Reading a nanobody interface on a Francisella helix-turn-helix protein

A glycine flanked by two lysines marks the binding site on this target, a helix-turn-helix domain-containing protein from Francisella. The binder is a 124-residue nanobody. All structures and outcomes are computed, with each mutation's effect inferred from a predicted complex and never measured.

Target: MTHRHLTLSNRYCIEELLKLGYSTLQISKKIGYSETTIKKELSRNSIKGKYDADTAQKLYESRRSSNNHKLSDR

Starting binder: QVQLQESGGGLVQTGGSLRLSCKASGRTSSLRVMAWSRQAPGKQREFVASIALDYPATYYSGSVKGRFTVSRDNAKETVYLQMNDLKPEDSAVYYCAAKENYPEWDDLSEYKYWGRGTQVTVSS

A model of the two together, with the target as the first chain:
């Protein structure tokens, strides 16, 4: 199973599709990620229930930086 | 073509609890967010709480956070508002609302569908 992370470009697409009222299933089909991935993105990377692509990207990068610190000693 | 029906309002003493329900019927597959608002006599309608229908996210006004819980039953398309530790200031007509997109969860002007409301009265 190949795991890939959402890109900033993906996050802009998600933001616009949310404004248009697309369901999480429809968004997943449009950008080529699983619905579970989309639901996790929205749950983890929104602030006060609002999704902003730049803010979501910063939250993702902060979380990934913390994880990389834990994995750095190999 | 969506109808919202609230129920569960009533009279309760300070410190008590009530559970409100809102059943959505009609063309509900287009709904993305549902919310509760309230309006006391002489005041503007205010946002209370909201919940996304497709993923696990909720949002609360500061005045009710920690006391109220919004939840949903996907099988019946019903949203609930559990109100605990009720205060006289919580007395109002509570309205259910729904919208077909996600942004602006706390902006009541963005909500397309509205119920008729249910009265909650909290006595001293």
């Amino acid at each position: 199973m190949t795991h890939r992370h959402l890109t900033l470009s993906n996050r802009y697409c998600i933001e616009e599709l949310l404004k248009l009222g697309y369901s999480t299933l429809q968004i997943s089909k449009k950008i080529g990620y699983s619905e579970t991935t989309i639901k996790k993105e929205l749950s983890r990377n929104s602030i006060k229930g609002k999704y902003d692509a730049d803010t979501a990207q910063k939250l993702y990068e902060s979380r990934r930086s913390s994880n990389n610190h834990k994995l750095s000693d190999r | 073509q969506v109808q919202l029906q609230e129920s569960g309002g009533g009279l309760v003493q300070t410190g008590g609890s009530l559970r409100l329900s809102c059943k959505a019927s009609g063309r509900t597959s287009s709904l993305r967010v549902m919310a509760w608002s309230r309006q006391a006599p002489g005041k503007q309608r205010e946002f209370v709480a909201s919940i996304a229908l497709d993923y696990p996210a909720t949002y609360y006004s500061g005045s009710v956070k920690g006391r109220f819980t919004v939840s949903r039953d996907n099988a019946k398309e019903t949203v609930y508002l559990q109100m605990n530790d009720l205060k006289p200031e919580d007395s109002a007509v509570y309205y259910c609302a729904a919208k077909e997109n996600y942004p602006e969860w706390d902006d009541l002007s963005e909500y397309k569908y509205w119920g008729r409301g249910t009265q909650v009265t909290v006595s001293s």

Numbering is sequential along each chain, with no antibody scheme. The site spans the target's Leu18 to Gln26 and Lys39 to Lys50, faced by the binder's loops CDR1, CDR2 and CDR3. Each step mutates the incumbent, the best binder so far.

Step 1. Problem: Is the target predicted to be bound less tightly after Arg32Glu + Asp54Pro? Solution: Yes, far less tightly. In CDR1, Arg32 hydrogen-bonds to the backbone of target Gly21, and in CDR2, Asp54 does so to target Thr24. The variant has no reliable placement. Glutamate cannot donate arginine's bonds and proline has no polar side chain, so either could be responsible.

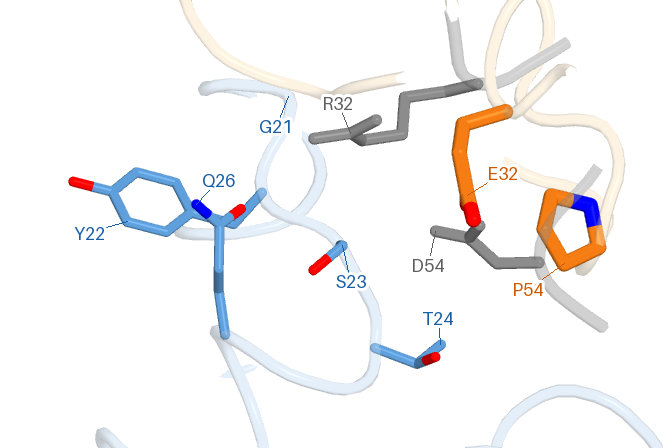
Arg32Glu + Asp54Pro near target Gly21, Ser23 and Thr24, with old side chains gray, new ones orange and target residues blue. In every panel, a dashed line is a polar contact in that particular model; the text counts only contacts that most of the models share.

Step 2. Problem: Is the Asn101Tyr + Trp105Leu variant predicted to bind worse than the incumbent? Solution: Yes, far worse. In the incumbent's CDR3, Asn101 bonds to the backbone of target Lys19, while Trp105 lies against target Gly49 and bonds to its backbone. The variant's position is uncertain. Glycine leaves backbone exposed to a flat ring, which leucine may replace poorly.

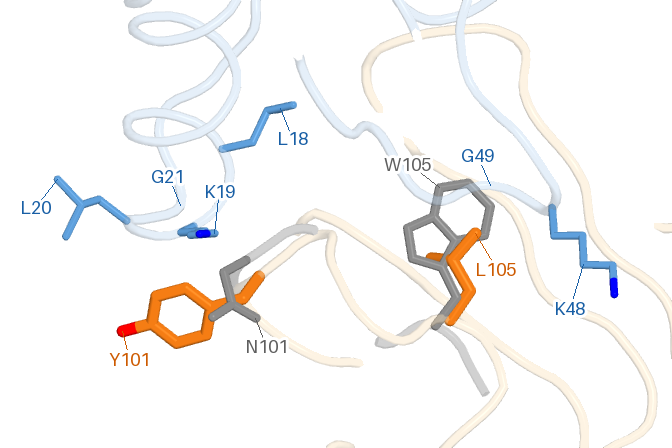
Asn101Tyr + Trp105Leu near target Lys19 and Gly49.

Step 3. Problem: Say we put Tyr55Ile + Tyr59Lys into the binder. Predicted gain, loss or no real change in binding? Solution: A large loss. CDR2's Tyr55 rests on the target's helical Lys39 and Leu42, and Tyr59 on its Lys48. The variant cannot be placed with confidence. Aromatic rings suit lysine's long carbon chain, and a new lysine may also be repelled.

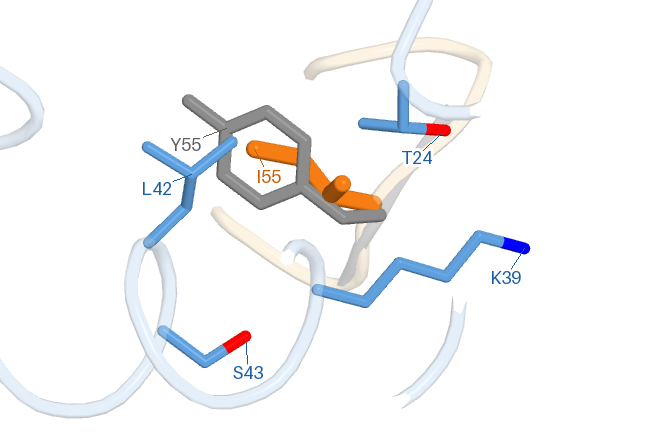
Tyr55Ile, overlaid on the earlier design's pose, near target Lys39 and Leu42.

Step 4. Problem: What is the expected binding outcome of Tyr55Leu + Tyr59Gly + Tyr102Trp? Solution: Probably much diminished binding. Both CDR2 rings go, and a bulkier ring replaces CDR3's Tyr102, which touches target Leu18 and pairs backbones with it. No dependable complex emerges to separate these effects.

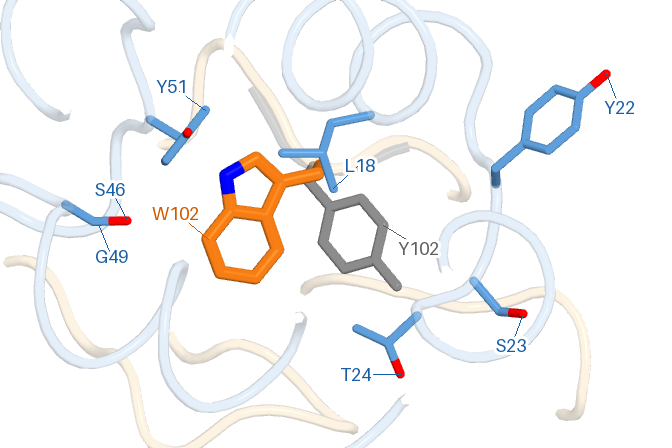
Tyr102Trp near target Leu18, Tyr22 and Tyr51.

Step 5. Problem: Will the target be bound less tightly in the model after Asp54Glu + Glu100Asp + Tyr102Gly? Solution: No, more tightly, and this becomes the incumbent. Glu54 keeps aspartate's contacts with target Ser23 and Thr24, and position 100 in CDR3 still only grazes target Gly21. Gly102 gives up packing against target Leu18 but keeps the backbone bond, which needs no side chain. The binder's Pro56 now meets target Ser43, though its Arg32 loses packing against Gly21 and its Lys76 nears the like-charged target Lys39. The contacts do not clearly explain the gain.

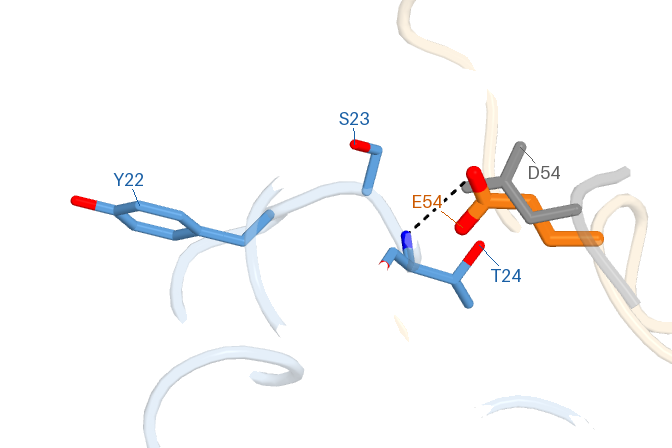
Asp54Glu beside target Tyr22, Ser23 and Thr24.

Step 6. Problem: Is the Asp100Tyr + Trp105Ile variant a worse binder in the prediction? Solution: Yes, by far, with no trustworthy placement. Asp100 hardly reaches target Gly21, whereas Trp105 covers target Gly49. Losing the indole ring is again a plausible cause, but so is crowding from the tyrosine.

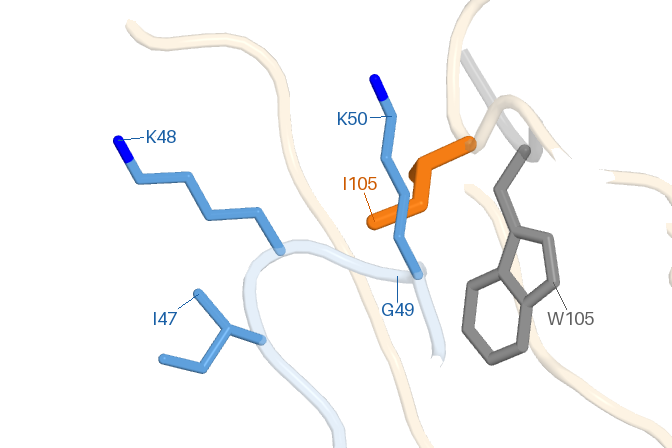
Trp105Ile, overlaid on the earlier design's pose, near target Lys48, Gly49 and Lys50.

Step 7. Problem: Say we introduce Tyr55Phe + Tyr59Pro. Predicted gain, loss or no real change? Solution: A large loss, and the binding arrangement is unresolved. Phenylalanine keeps the ring that meets target Lys39 and Leu42, dropping only the hydroxyl. Proline removes the ring lying against target Lys48 and Gly49 and may distort the backbone, so the hydroxyl's importance stays open.

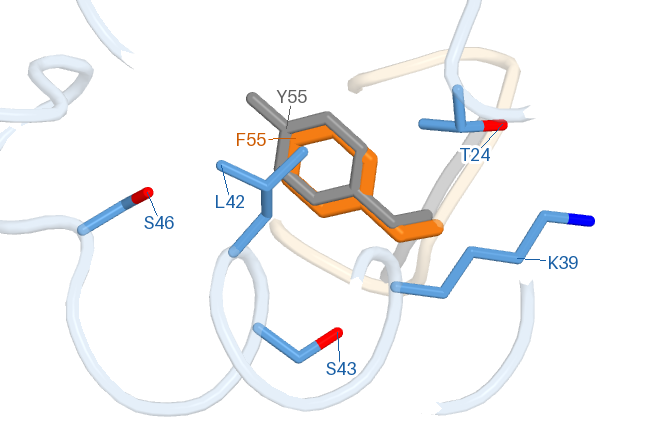
Tyr55Phe near target Lys39, Leu42 and Ser43.

Step 8. Problem: What binding outcome is expected from Arg32Phe + Asp100Tyr? Solution: Probably much diminished binding. The incumbent's Arg32 bonds to the backbones of target Gly21 and Tyr22, which phenylalanine cannot do. Tyr100 adds bulk near the same turn. Either may explain why the variant finds no convincing position.

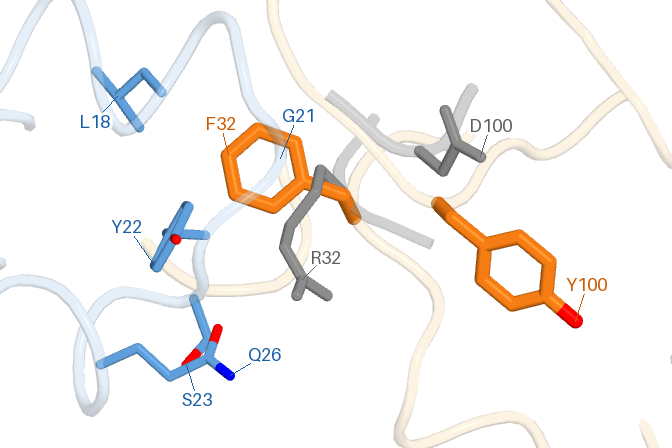
Arg32Phe + Asp100Tyr near target Gly21, Tyr22 and Ser23.

Step 9. Problem: Is a looser hold on the target predicted after Tyr55Trp + Pro56Gly + Asn101Arg? Solution: Yes, much looser, with the complex left uncertain. Tryptophan may crowd target Lys39 and Leu42, and glycine removes the proline ring touching target Ser43. Arginine puts positive charge where Asn101 bonds to target Lys19.

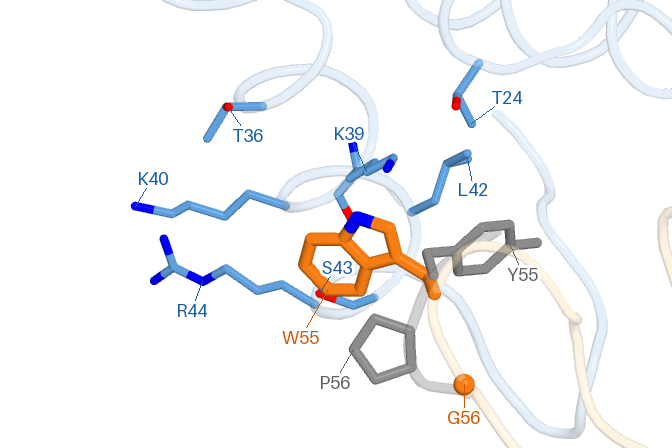
Tyr55Trp + Pro56Gly, overlaid on the earlier design's pose, near target Lys39, Leu42 and Ser43.

Step 10. Problem: Is the Pro103Leu + Asp106Arg variant predicted to bind worse than the incumbent? Solution: No, better, and it takes over. In CDR3, Pro103 touches only target Lys19. Leu103 also reaches target Glu15 and Leu18 and, having the amide hydrogen that proline lacks, can pair backbones with target Tyr51. Arg106 gives up aspartate's salt bridge to target Lys50 and just brushes Gly49. The binder's Trp105 gains a backbone-to-backbone bond with Gly49, its Asn101 loses the bond to Lys19, and its Lys76 no longer sits by Lys39. Together these changes seem to outweigh the lost salt bridge.

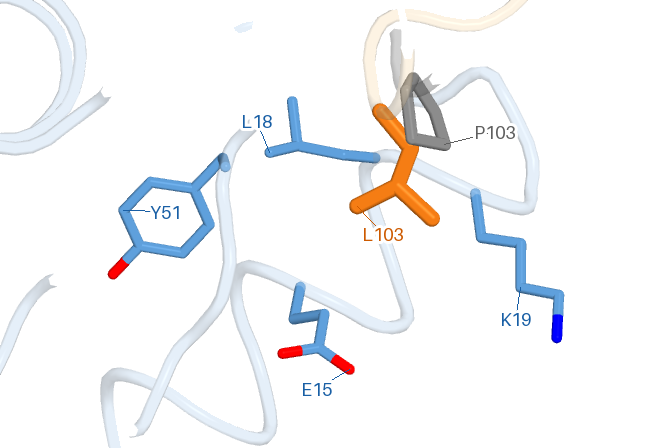
Pro103Leu among target Glu15, Leu18, Lys19 and Tyr51.

Step 11. Problem: Say we make Tyr59Ser + Asp100Ser + Leu103Trp. Predicted gain, loss or no real change in binding? Solution: A loss. Ser59 only skims target Lys48 and Gly49, and position 100 stays marginal. Trp103 keeps target Leu18 and Lys19, trades Glu15 for Lys50, and still bonds to Tyr51's backbone. Thinner packing at 59 or excess bulk at 103 could be the cost.

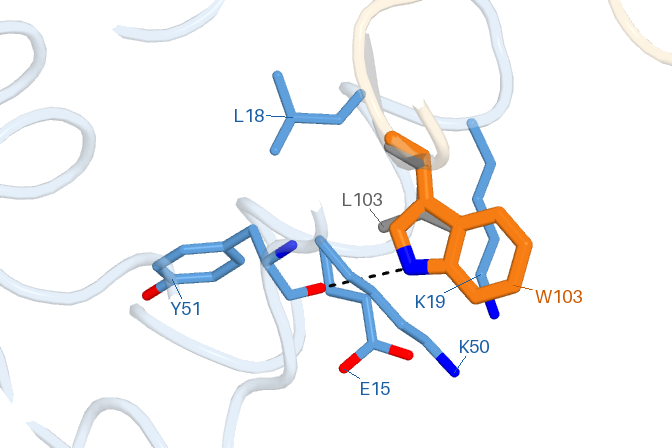
Leu103Trp near target Leu18, Lys19, Lys50 and Tyr51.

Step 12. Problem: What is the expected binding outcome of Ala57Lys + Leu103Ala? Solution: Probably improved binding, giving a new incumbent. Ala57 in CDR2 has no lasting contact, but Lys57 lies along target Ser43 and Ser46 and bonds to their backbones. The backbone of the binder's Pro56 also bonds to Ser43. Ala103 retains only the contact with target Lys19. Lysine's reach to backbone oxygens at the helix end plausibly drives the gain, though it is not tested alone.

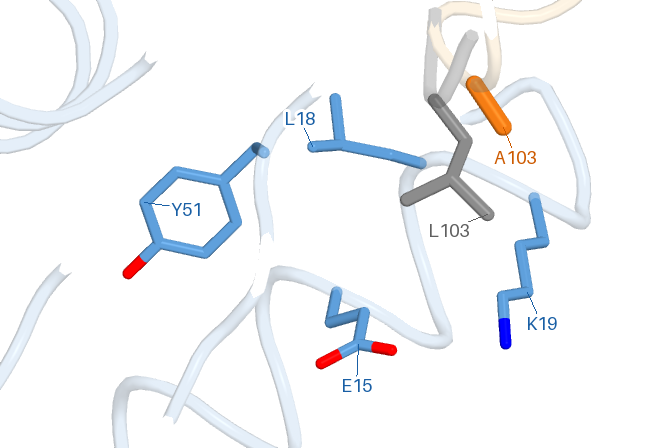
Leu103Ala near target Glu15, Leu18, Lys19 and Tyr51.

Step 13. Problem: Is the target predicted to be bound less tightly after Pro56Thr + Tyr59Ala? Solution: No, about equally tightly, so the incumbent stays. Thr56 loses proline's contacts with target Ser43, and Ala59 leaves target Lys48 and scarcely meets Gly49. The binder's Trp105 picks up target Ser46, perhaps compensating.

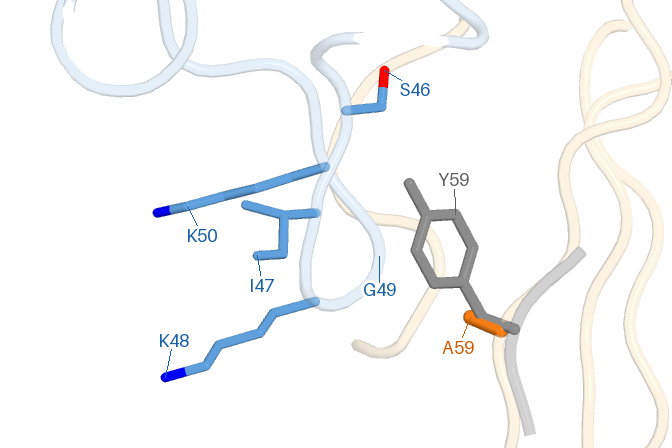
Tyr59Ala near target Lys48 and Gly49.

Step 14. Problem: Is the Thr58Ser + Tyr59Ala variant worse at binding in the model? Solution: No, they are comparable, and the incumbent remains. CDR2's position 58 makes no persistent contact either way. Ala59 again sheds the ring's packing, while the binder's Glu104 settles against target Lys50. Tyr59 thus looks dispensable in this background.

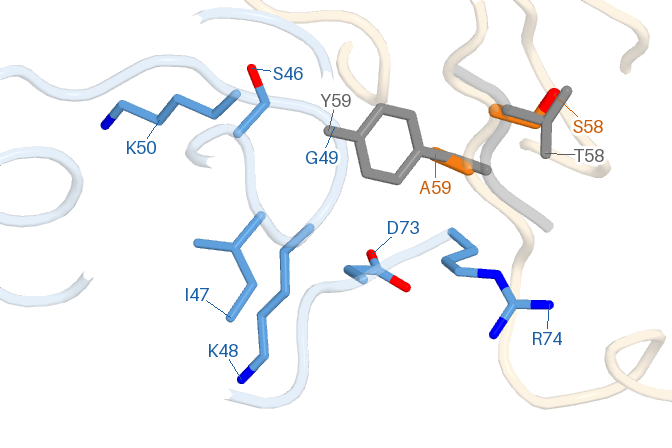
Thr58Ser + Tyr59Ala near target Ser46, Lys48 and Gly49.

Step 15. Problem: Say we build in Glu54Ser + Tyr55Ser + Tyr59Asn. Predicted gain, loss or no real change? Solution: A large loss, with no credible placement. Glu54 engages target Ser23, Thr24 and Lys39, and Tyr55 covers target Lys39, Leu42 and Ser43. Since position 59 tolerates alanine, shrinking these two is the likelier cause.

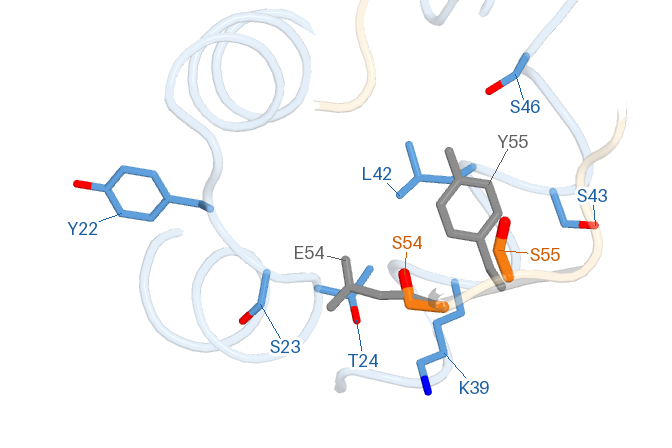
Glu54Ser + Tyr55Ser, overlaid on the earlier design's pose, near target Thr24, Lys39 and Leu42.

Step 16. Problem: What binding outcome is expected from Tyr55Trp + Tyr59Lys + Arg106Leu? Solution: Probably much diminished binding, and the variant's position is unclear. Tyr59 and Arg106 both lie against target Lys48 and Gly49, and both are replaced. Tryptophan may again fit the target helix poorly, though the three effects cannot be separated.

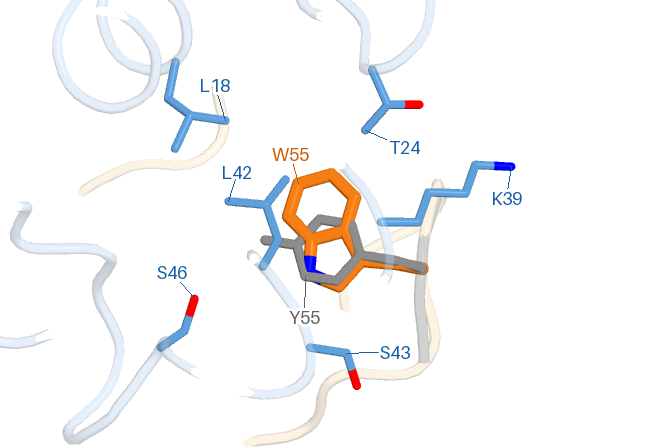
Tyr55Trp, overlaid on the earlier design's pose, near target Lys39, Leu42 and Ser43.

The best design comes from step 12 and carries Asp54Glu + Ala57Lys + Glu100Asp + Tyr102Gly + Pro103Ala + Asp106Arg. It is predicted to bind far better than the start, with a confidently modelled interface.

Final binder: QVQLQESGGGLVQTGGSLRLSCKASGRTSSLRVMAWSRQAPGKQREFVASIALEYPKTYYSGSVKGRFTVSRDNAKETVYLQMNDLKPEDSAVYYCAAKDNGAEWRDLSEYKYWGRGTQVTVSS

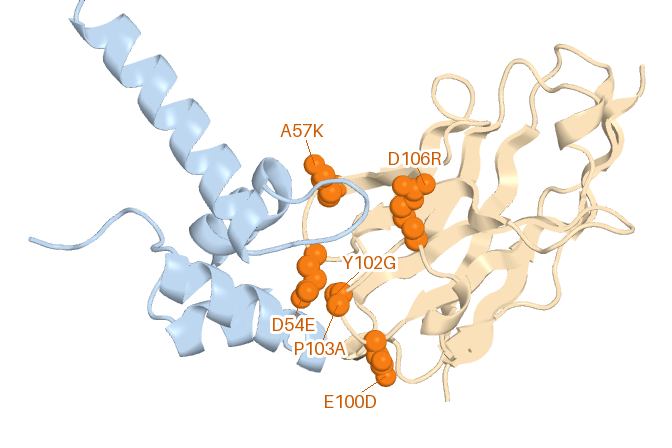
The final complex, with target pale blue, binder pale orange and side chains that differ from the start as orange spheres.

The predictions favor a binder that hydrogen-bonds to this target's exposed backbone: Arg32 to target Gly21, an acidic residue at 54 to Thr24, Lys57 to Ser43 and Ser46, and the main chain at 102 and 105 to Leu18 and Gly49. They also favor two rings, Tyr55 on target Lys39 and Leu42, and Trp105 over target Gly49. Small side chains suffice at binder positions 102 and 103, and at 59 in the final design, while the salt bridge from 106 to target Lys50 appears optional.

The predictions argue against replacing the binder's Arg32, Tyr55, Asn101 or Trp105, putting proline or serine at 54, or putting tyrosine at 100. Each such change comes with a large predicted loss, but always alongside other mutations, so individual blame remains an inference.